# Refining a minibinder against ribosomal protein L7ae

The binder covers a mostly helical face of 50S ribosomal protein L7ae from Eubacteriales. Leucine, methionine and phenylalanine form a hydrophobic patch there, ringed by arginines, lysines and a few acidic residues. The 64-residue minibinder lays two helices across it.

Target sequence: MNNAKWLSMLGLARRAGKLAMGHDLALQSVRDGKAQLVLTARNASPRLVREFETAGQKRAKAPRMRALPCTIDEIHFALGYRAGVLTVEDAGFAARIEELLQQEEKEWS

Starting binder: VSEYIREHAELALELIREGMSKKTLIYAYDAIADLYERSEGDEEAQRLLRPALDELREAIRRMQ

Backbone model:
Amino acid sequence: MNNAKWLSMLGLARRAGKLAMGHDLALQSVRDGKAQLVLTARNASPRLVREFETAGQKRAKAPRMRALPCTIDEIHFALGYRAGVLTVEDAGFAARIEELLQQEEKEWS
Amino acid sequence: VSEYIREHAELALELIREGMSKKTLIYAYDAIADLYERSEGDEEAQRLLRPALDELREAIRRMQ
């Protein structure tokens, strides 16, 4: 379960202080223009996902947004917090996390 | 636990190879240093983390 590189990279981003976890912090991250990447849990409610899409569109440059292949419970187990949404606040971490997620999707197909 | 630690060290080193900015590498260094400090008393964890800290510090130093 914890062998996914993108999940471990999220843990590294958290330790670096560049991960906002949970609705309130993630929404503020988007509104402040800090969010470089918005990540939603696989089982995040459609309302939560739409809320962040809307908040991102209010920015002159919307952060990229991706669904994770893991549930809220799996995020809790791996990162220590029950979160349906996360933001990554550093461009380098965000780019690498996105690349790793794309690699996992490619291997699946 | 030691697989968790090894993976973090390896991922931090990947950031160097991927050509991440000095800013991102400094953030990664701080994260690995935090793990190192929290691993006091765990010799295997610190042994796994020290090479990553050394490589990150050297990479950051070279980026003037």

Nothing here is measured: the complexes are predicted, and every effect on binding is judged by computation from them. Each round swaps binder residues in the reference, the best design so far, which is initially the starting binder.

## The hydrophobic patch and its borders

Round 1 swaps tyrosine 27 to methionine and aspartate 34 to valine, and predicted affinity is far lower. In the reference, Tyr27 hydrogen-bonds to target Lys18 and rests against target Asp90, while Asp34 forms a salt bridge with target Arg15. Neither replacement can supply those polar bonds. No reliable complex emerges, and the two swaps cannot be judged separately.

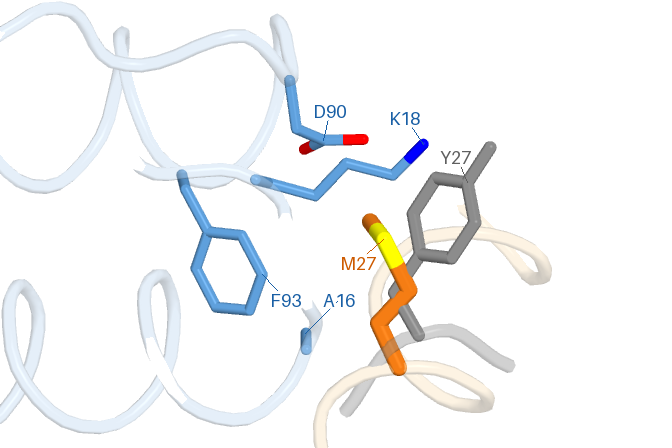
Tyrosine 27 to methionine near target Lys18, Asp90 and Phe93, with the old side chain gray, the new one orange and target residues blue. The close-ups each come from a single predicted structure, whose polar contacts are dashed; the text follows the consensus of the predictions, so the two can differ.

Round 2 changes isoleucine 32 to glutamate, which is predicted to be very harmful. Ile32 lies against target Leu12, and the variant has no dependable placement. Burying a charge beside a leucine is probably costly.

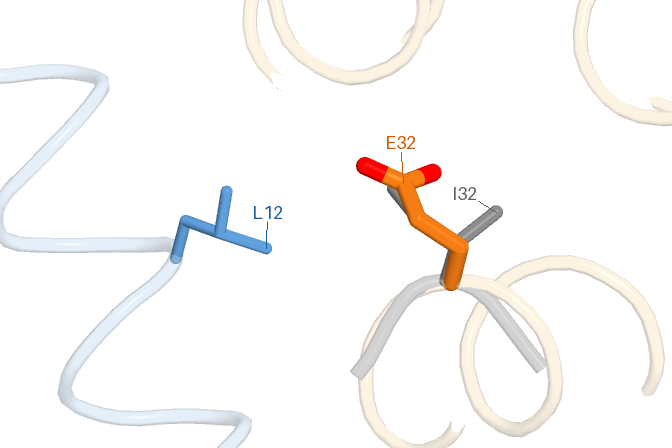
Isoleucine 32 to glutamate beside target Leu12.

With leucine 15 to asparagine in round 3, predicted affinity is much lower. The binder's Leu15 nestles among target Met9, Phe93 and Arg96. The model cannot settle on a complex with asparagine, which is likely too short and polar to fill that space.

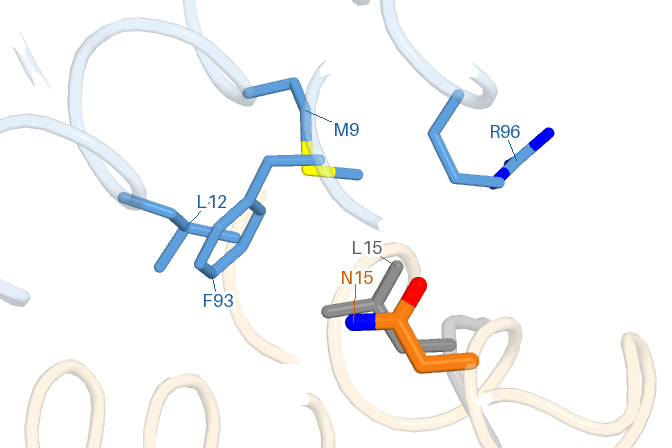
Leucine 15 to asparagine among target Met9, Leu12, Phe93 and Arg96.

Round 4, alanine 31 to leucine, is predicted to do great harm. Ala31 fits against target Leu12, Arg15 and Ala16. Leucine keeps the hydrophobic character but yields no trustworthy binding mode, suggesting that there is little room.

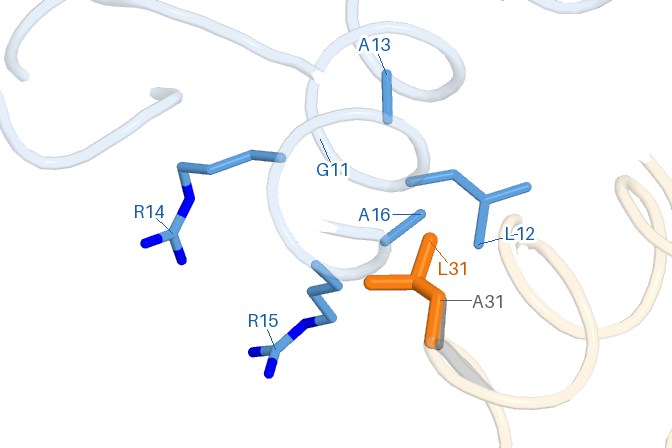
Alanine 31 to leucine, overlaid on the reference complex near target Leu12, Arg15 and Ala16.

Round 5 combines tyrosine 27 to lysine with leucine 35 to aspartate, and predicted affinity is far lower. Lysine would bring a positive charge toward target Lys18, Tyr27's hydrogen-bond partner. Aspartate would remove the nonpolar surface that Leu35 lays against target Arg15. Either could explain why the complex becomes uncertain.

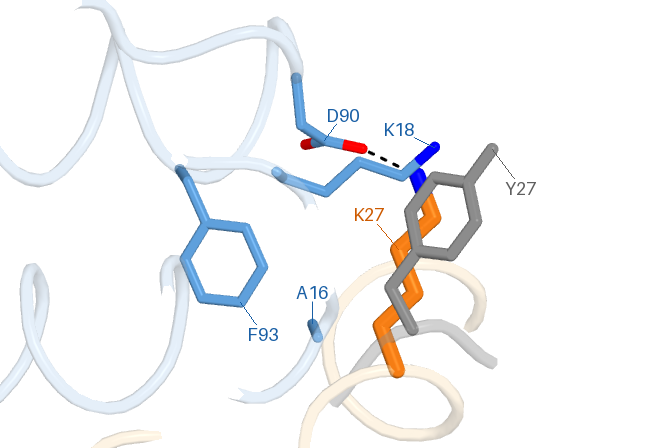
Tyrosine 27 to lysine near target Lys18, Asp90 and Phe93.

## The target's first helix and the loop around Asp90

In round 6, tyrosine 4 to histidine and glutamate 7 to alanine are together predicted to be harmless. Tyr4's hydrogen bond to target Arg15 disappears, as does Glu7's to target Ser8. His4 finds no lasting partner and Ala7 only grazes the serine, so these bonds appear dispensable. The pair brings no gain and is not kept.

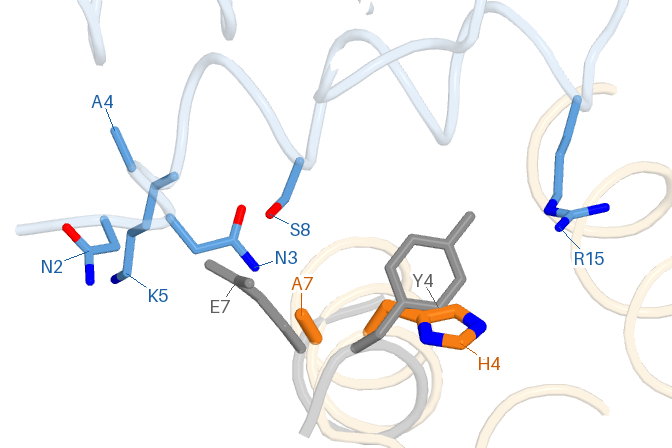
Tyrosine 4 to histidine and glutamate 7 to alanine near target Asn3, Ser8 and Arg15.

Round 7 swaps glutamate 14 to tryptophan and threonine 24 to lysine, a pair predicted to be very harmful. Glu14 forms salt bridges with target Lys5 and Arg96. Thr24 hydrogen-bonds to target Asp90 and sits against target Gly92 and Phe93. No credible complex remains, perhaps through lost charge pairing, added bulk or both.

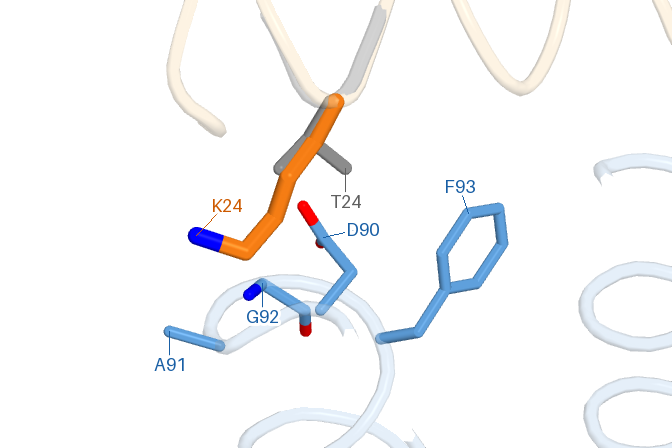
Threonine 24 to lysine, overlaid on the reference complex near target Asp90, Gly92 and Phe93.

Round 8 takes tyrosine 27 to asparagine, and predicted affinity is far higher. Asn27 gives up the hydrogen bond to target Lys18 but still touches it, bonds to target Asp90 and meets target Phe93. The binder's His8 now contacts target Ser8 and its Ala28 reaches Phe93, while its Glu14 loses target Lys5 and its Glu18 no longer leans on target Arg96. A compact amide may let the helices seat more snugly. This design becomes the reference.

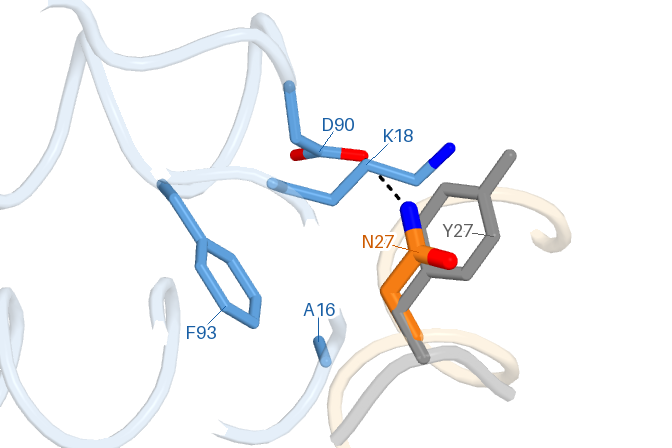
Tyrosine 27 to asparagine among target Lys18, Asp90 and Phe93.

## Around the target's Leu12 and Arg15

Alanine 31 to glutamine, in round 9, gives much lower predicted affinity. The fit against target Leu12, Arg15 and Ala16 gives way to an unresolved complex. Polar glutamine fares like nonpolar leucine, which points to size as the problem.

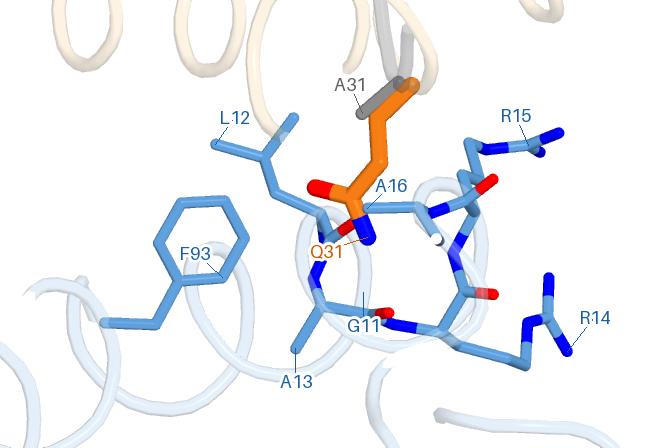
Alanine 31 to glutamine, overlaid on the reference complex near target Leu12, Arg15 and Ala16.

Round 10 swaps alanine 12 to glutamine and is predicted to be strongly harmful. The binder's Ala12 only brushes target Leu12, yet the variant has no convincing placement. So light a contact explains little, though glutamine may crowd the interface or the binder's own helices.

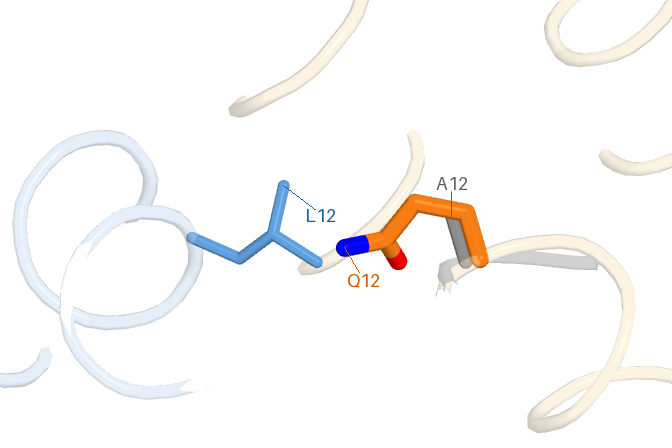
Alanine 12 to glutamine, overlaid on the reference complex beside target Leu12.

For aspartate 34 to glutamate in round 11, predicted affinity is about the same. The salt bridge with target Arg15 fades to a faint touch, while the binder's Glu18 regains contact with target Arg96. That bridge seems not to be essential, but with nothing gained overall, Asp34 stays.

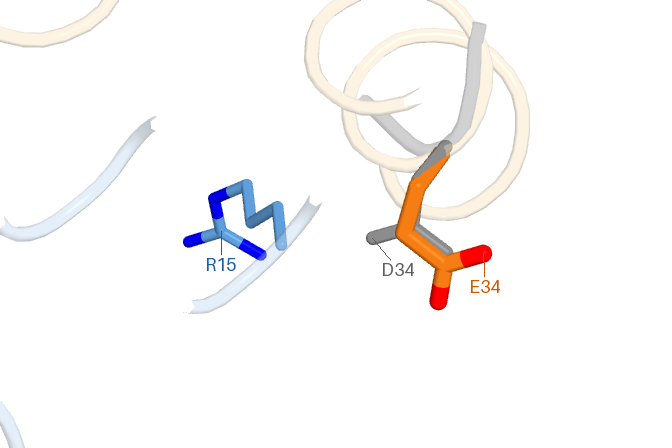
Aspartate 34 to glutamate beside target Arg15.

## The target's Gly92 and Ser8 regions

Round 12, threonine 24 to glutamine, is predicted to be very harmful. In the current reference, Thr24 hydrogen-bonds to target Asp90 and the backbone of target Gly92, and presses against target Phe93. The variant cannot be placed with confidence. Glutamine can also donate hydrogen bonds, but probably reaches too far for this niche.

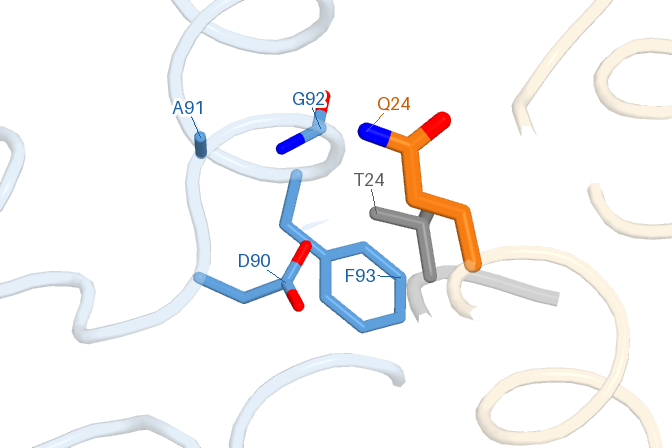
Threonine 24 to glutamine near target Asp90, Gly92 and Phe93.

Round 13 changes glutamate 7 to leucine, which is predicted to be harmless. Hydrogen bonds to target Asn3 and Ser8 give way to simple contact with Ser8, again suggesting that they are optional. The reference is unchanged.

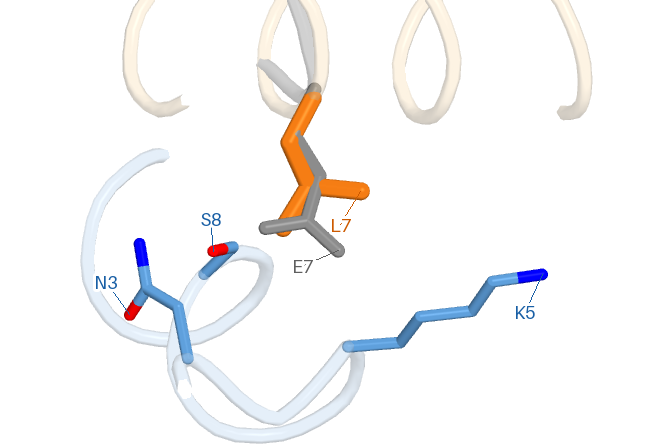
Glutamate 7 to leucine near target Asn3, Lys5 and Ser8.

Predicted affinity is far lower with leucine 11 to tyrosine in round 14. Leu11 touches target Lys5, Ser8 and Met9, and tyrosine loses Met9. The binder's Glu14 recovers its bridge to Lys5, but its Thr24 and Ala28 both part from target Phe93. The larger ring may lever the binder off the hydrophobic patch.

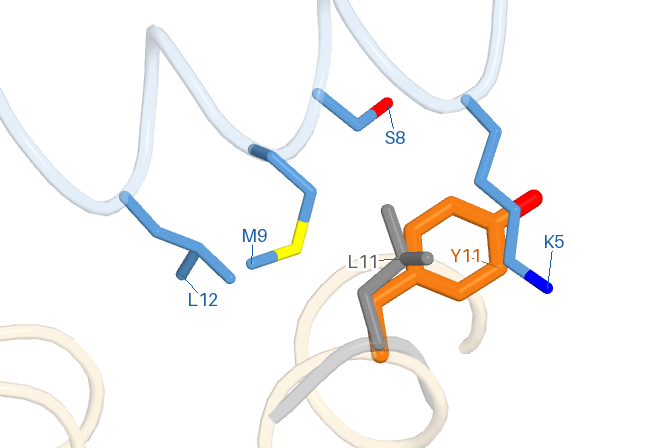
Leucine 11 to tyrosine among target Lys5, Ser8, Met9 and Leu12.

## Along the binder's second helix

Round 15 swaps aspartate 30 to lysine, and predicted affinity is higher. Asp30 has no stable target contact, whereas Lys30 just reaches target Arg15 and Ala16. These slight contacts do not clearly explain the gain, though the longer side chain may help cover the interface's edge. Lys30 joins the reference.

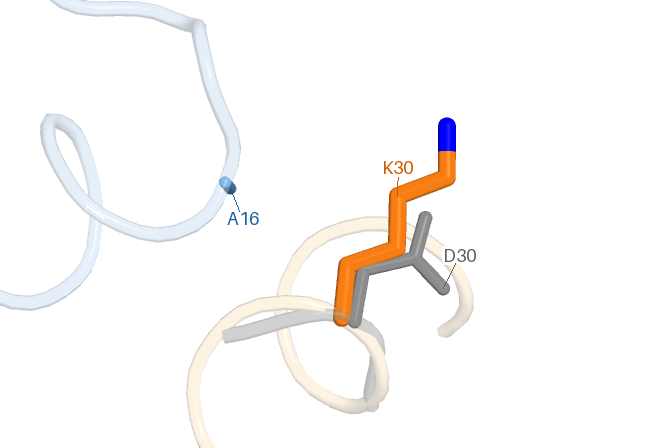
Aspartate 30 to lysine beside target Ala16.

In round 16, asparagine 27 to aspartate is predicted to be highly harmful. Asn27 rests against target Lys18 and hydrogen-bonds to target Asp90. Aspartate has nearly the same shape, but cannot donate that bond and would face a like charge, a plausible reason why no reliable complex forms.

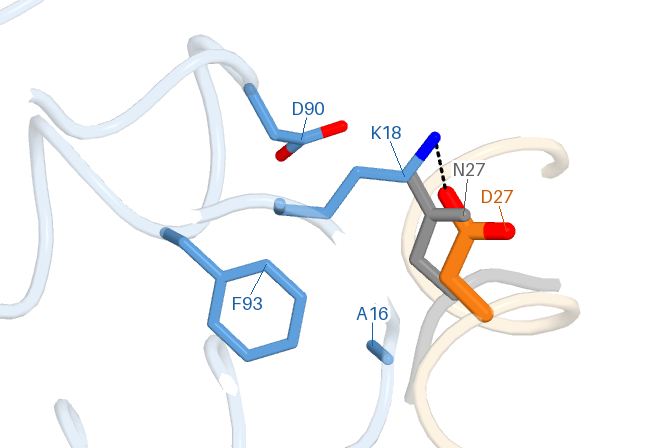
Asparagine 27 to aspartate near target Lys18, Asp90 and Phe93.

Round 17 pairs isoleucine 26 to arginine with arginine 38 to glutamate, and the combination is predicted to be helpful. Position 26 has no consistent target contact before or after. Arg38 sits near the like charge of target Arg15, whereas Glu38 forms a salt bridge with it, and the binder's Lys30 settles against target Ala16. Turning repulsion into attraction is an appealing explanation, but neither swap is tested alone. Both carry forward.

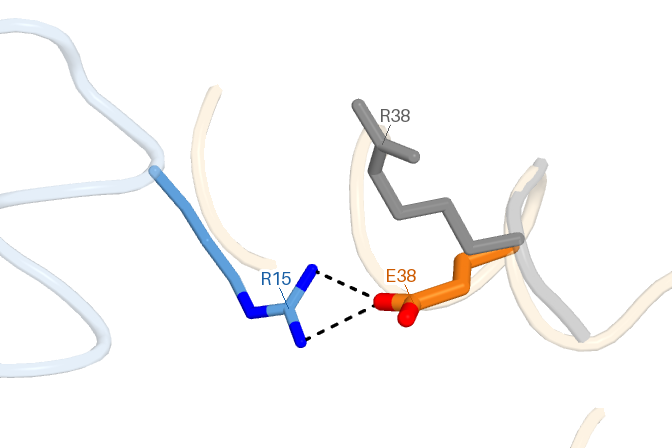
Arginine 38 to glutamate beside target Arg15.

## Back along the target's first helix

Round 18 swaps leucine 11 to methionine and leucine 35 to lysine, giving far lower predicted affinity. Met11 keeps target Lys5 and Met9 but loses target Ser8, which the binder's Glu7 now leans on. Lys35 still lies along target Arg15, but adds a like charge. The binder's Thr24 also leaves target Phe93, and its Asp34 sits less closely against Arg15. Repulsion, a poorer fit or both may be responsible.

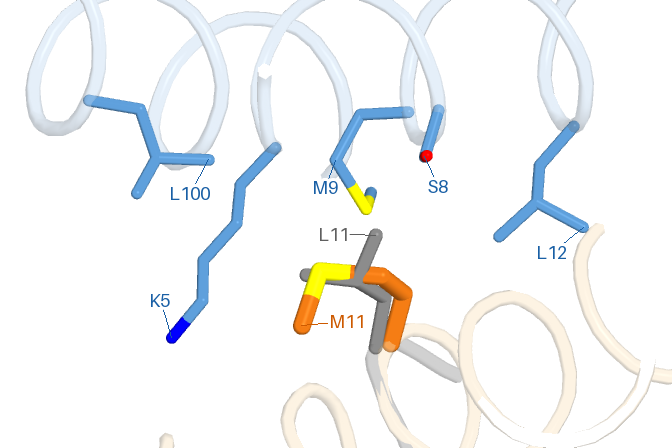
Leucine 11 to methionine near target Lys5, Ser8, Met9 and Leu12.

Round 19, glutamate 7 to asparagine, is predicted to be harmful. The hydrogen bond to target Ser8 goes, and Asn7 only skims that residue and target Asn3, to which the binder's Glu3 now bonds. Alanine and leucine shed the Ser8 bond without a predicted cost, so the contacts leave this result unexplained. Glu7 stays.

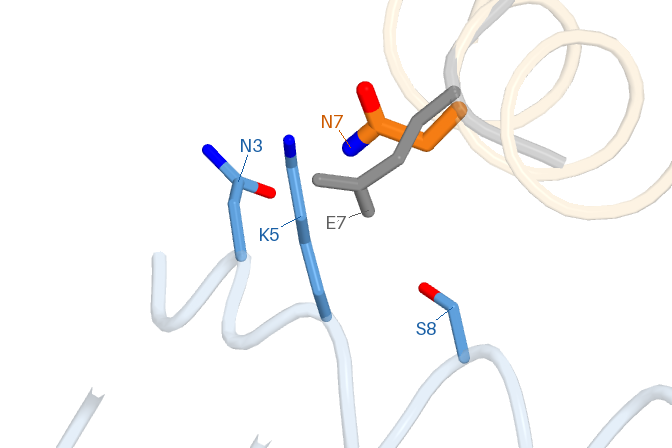
Glutamate 7 to asparagine near target Asn3, Lys5 and Ser8.

## The whole interface

The best design comes from round 17 and differs from the start by Arg26, Asn27, Lys30 and Glu38. Its predicted affinity is far higher than the starting binder's, and its interface is modelled with confidence. In this complex, Lys30 also hydrogen-bonds to the backbone of target Ala16.

Final binder: VSEYIREHAELALELIREGMSKKTLRNAYKAIADLYEESEGDEEAQRLLRPALDELREAIRRMQ

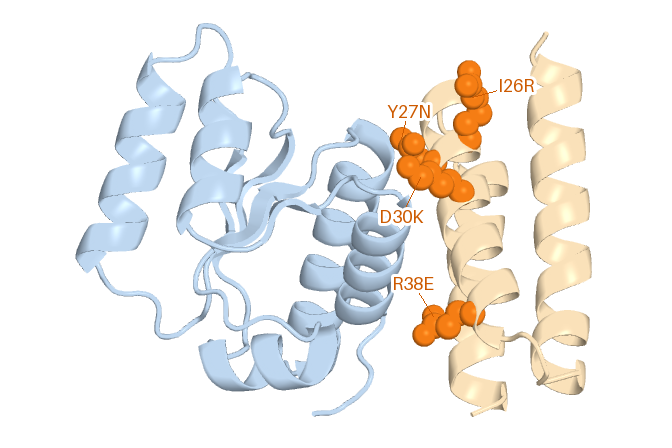
The final complex, with the target pale blue, the binder pale orange and side chains that differ from the start as orange spheres.

The predictions favor covering the target's Met9, Leu12 and Phe93 patch with closely fitting nonpolar side chains: leucine at binder positions 11 and 15, isoleucine at 32, and small alanines at 12 and 31. Near target Asp90, they favor compact, neutral hydrogen-bond donors, threonine at binder position 24 and asparagine at 27. Around target Arg15 and Ala16, the preferred binder has Lys30, Leu35 and acidic residues at 34 and 38, though the evidence for 35 and 38 comes from paired swaps. Binder position 7 is more forgiving, accepting leucine but not asparagine.

The changes to avoid, by these predictions, are extra bulk at binder positions 11, 12, 24 and 31, polar or charged groups on the hydrophobic patch, and an acid facing target Asp90.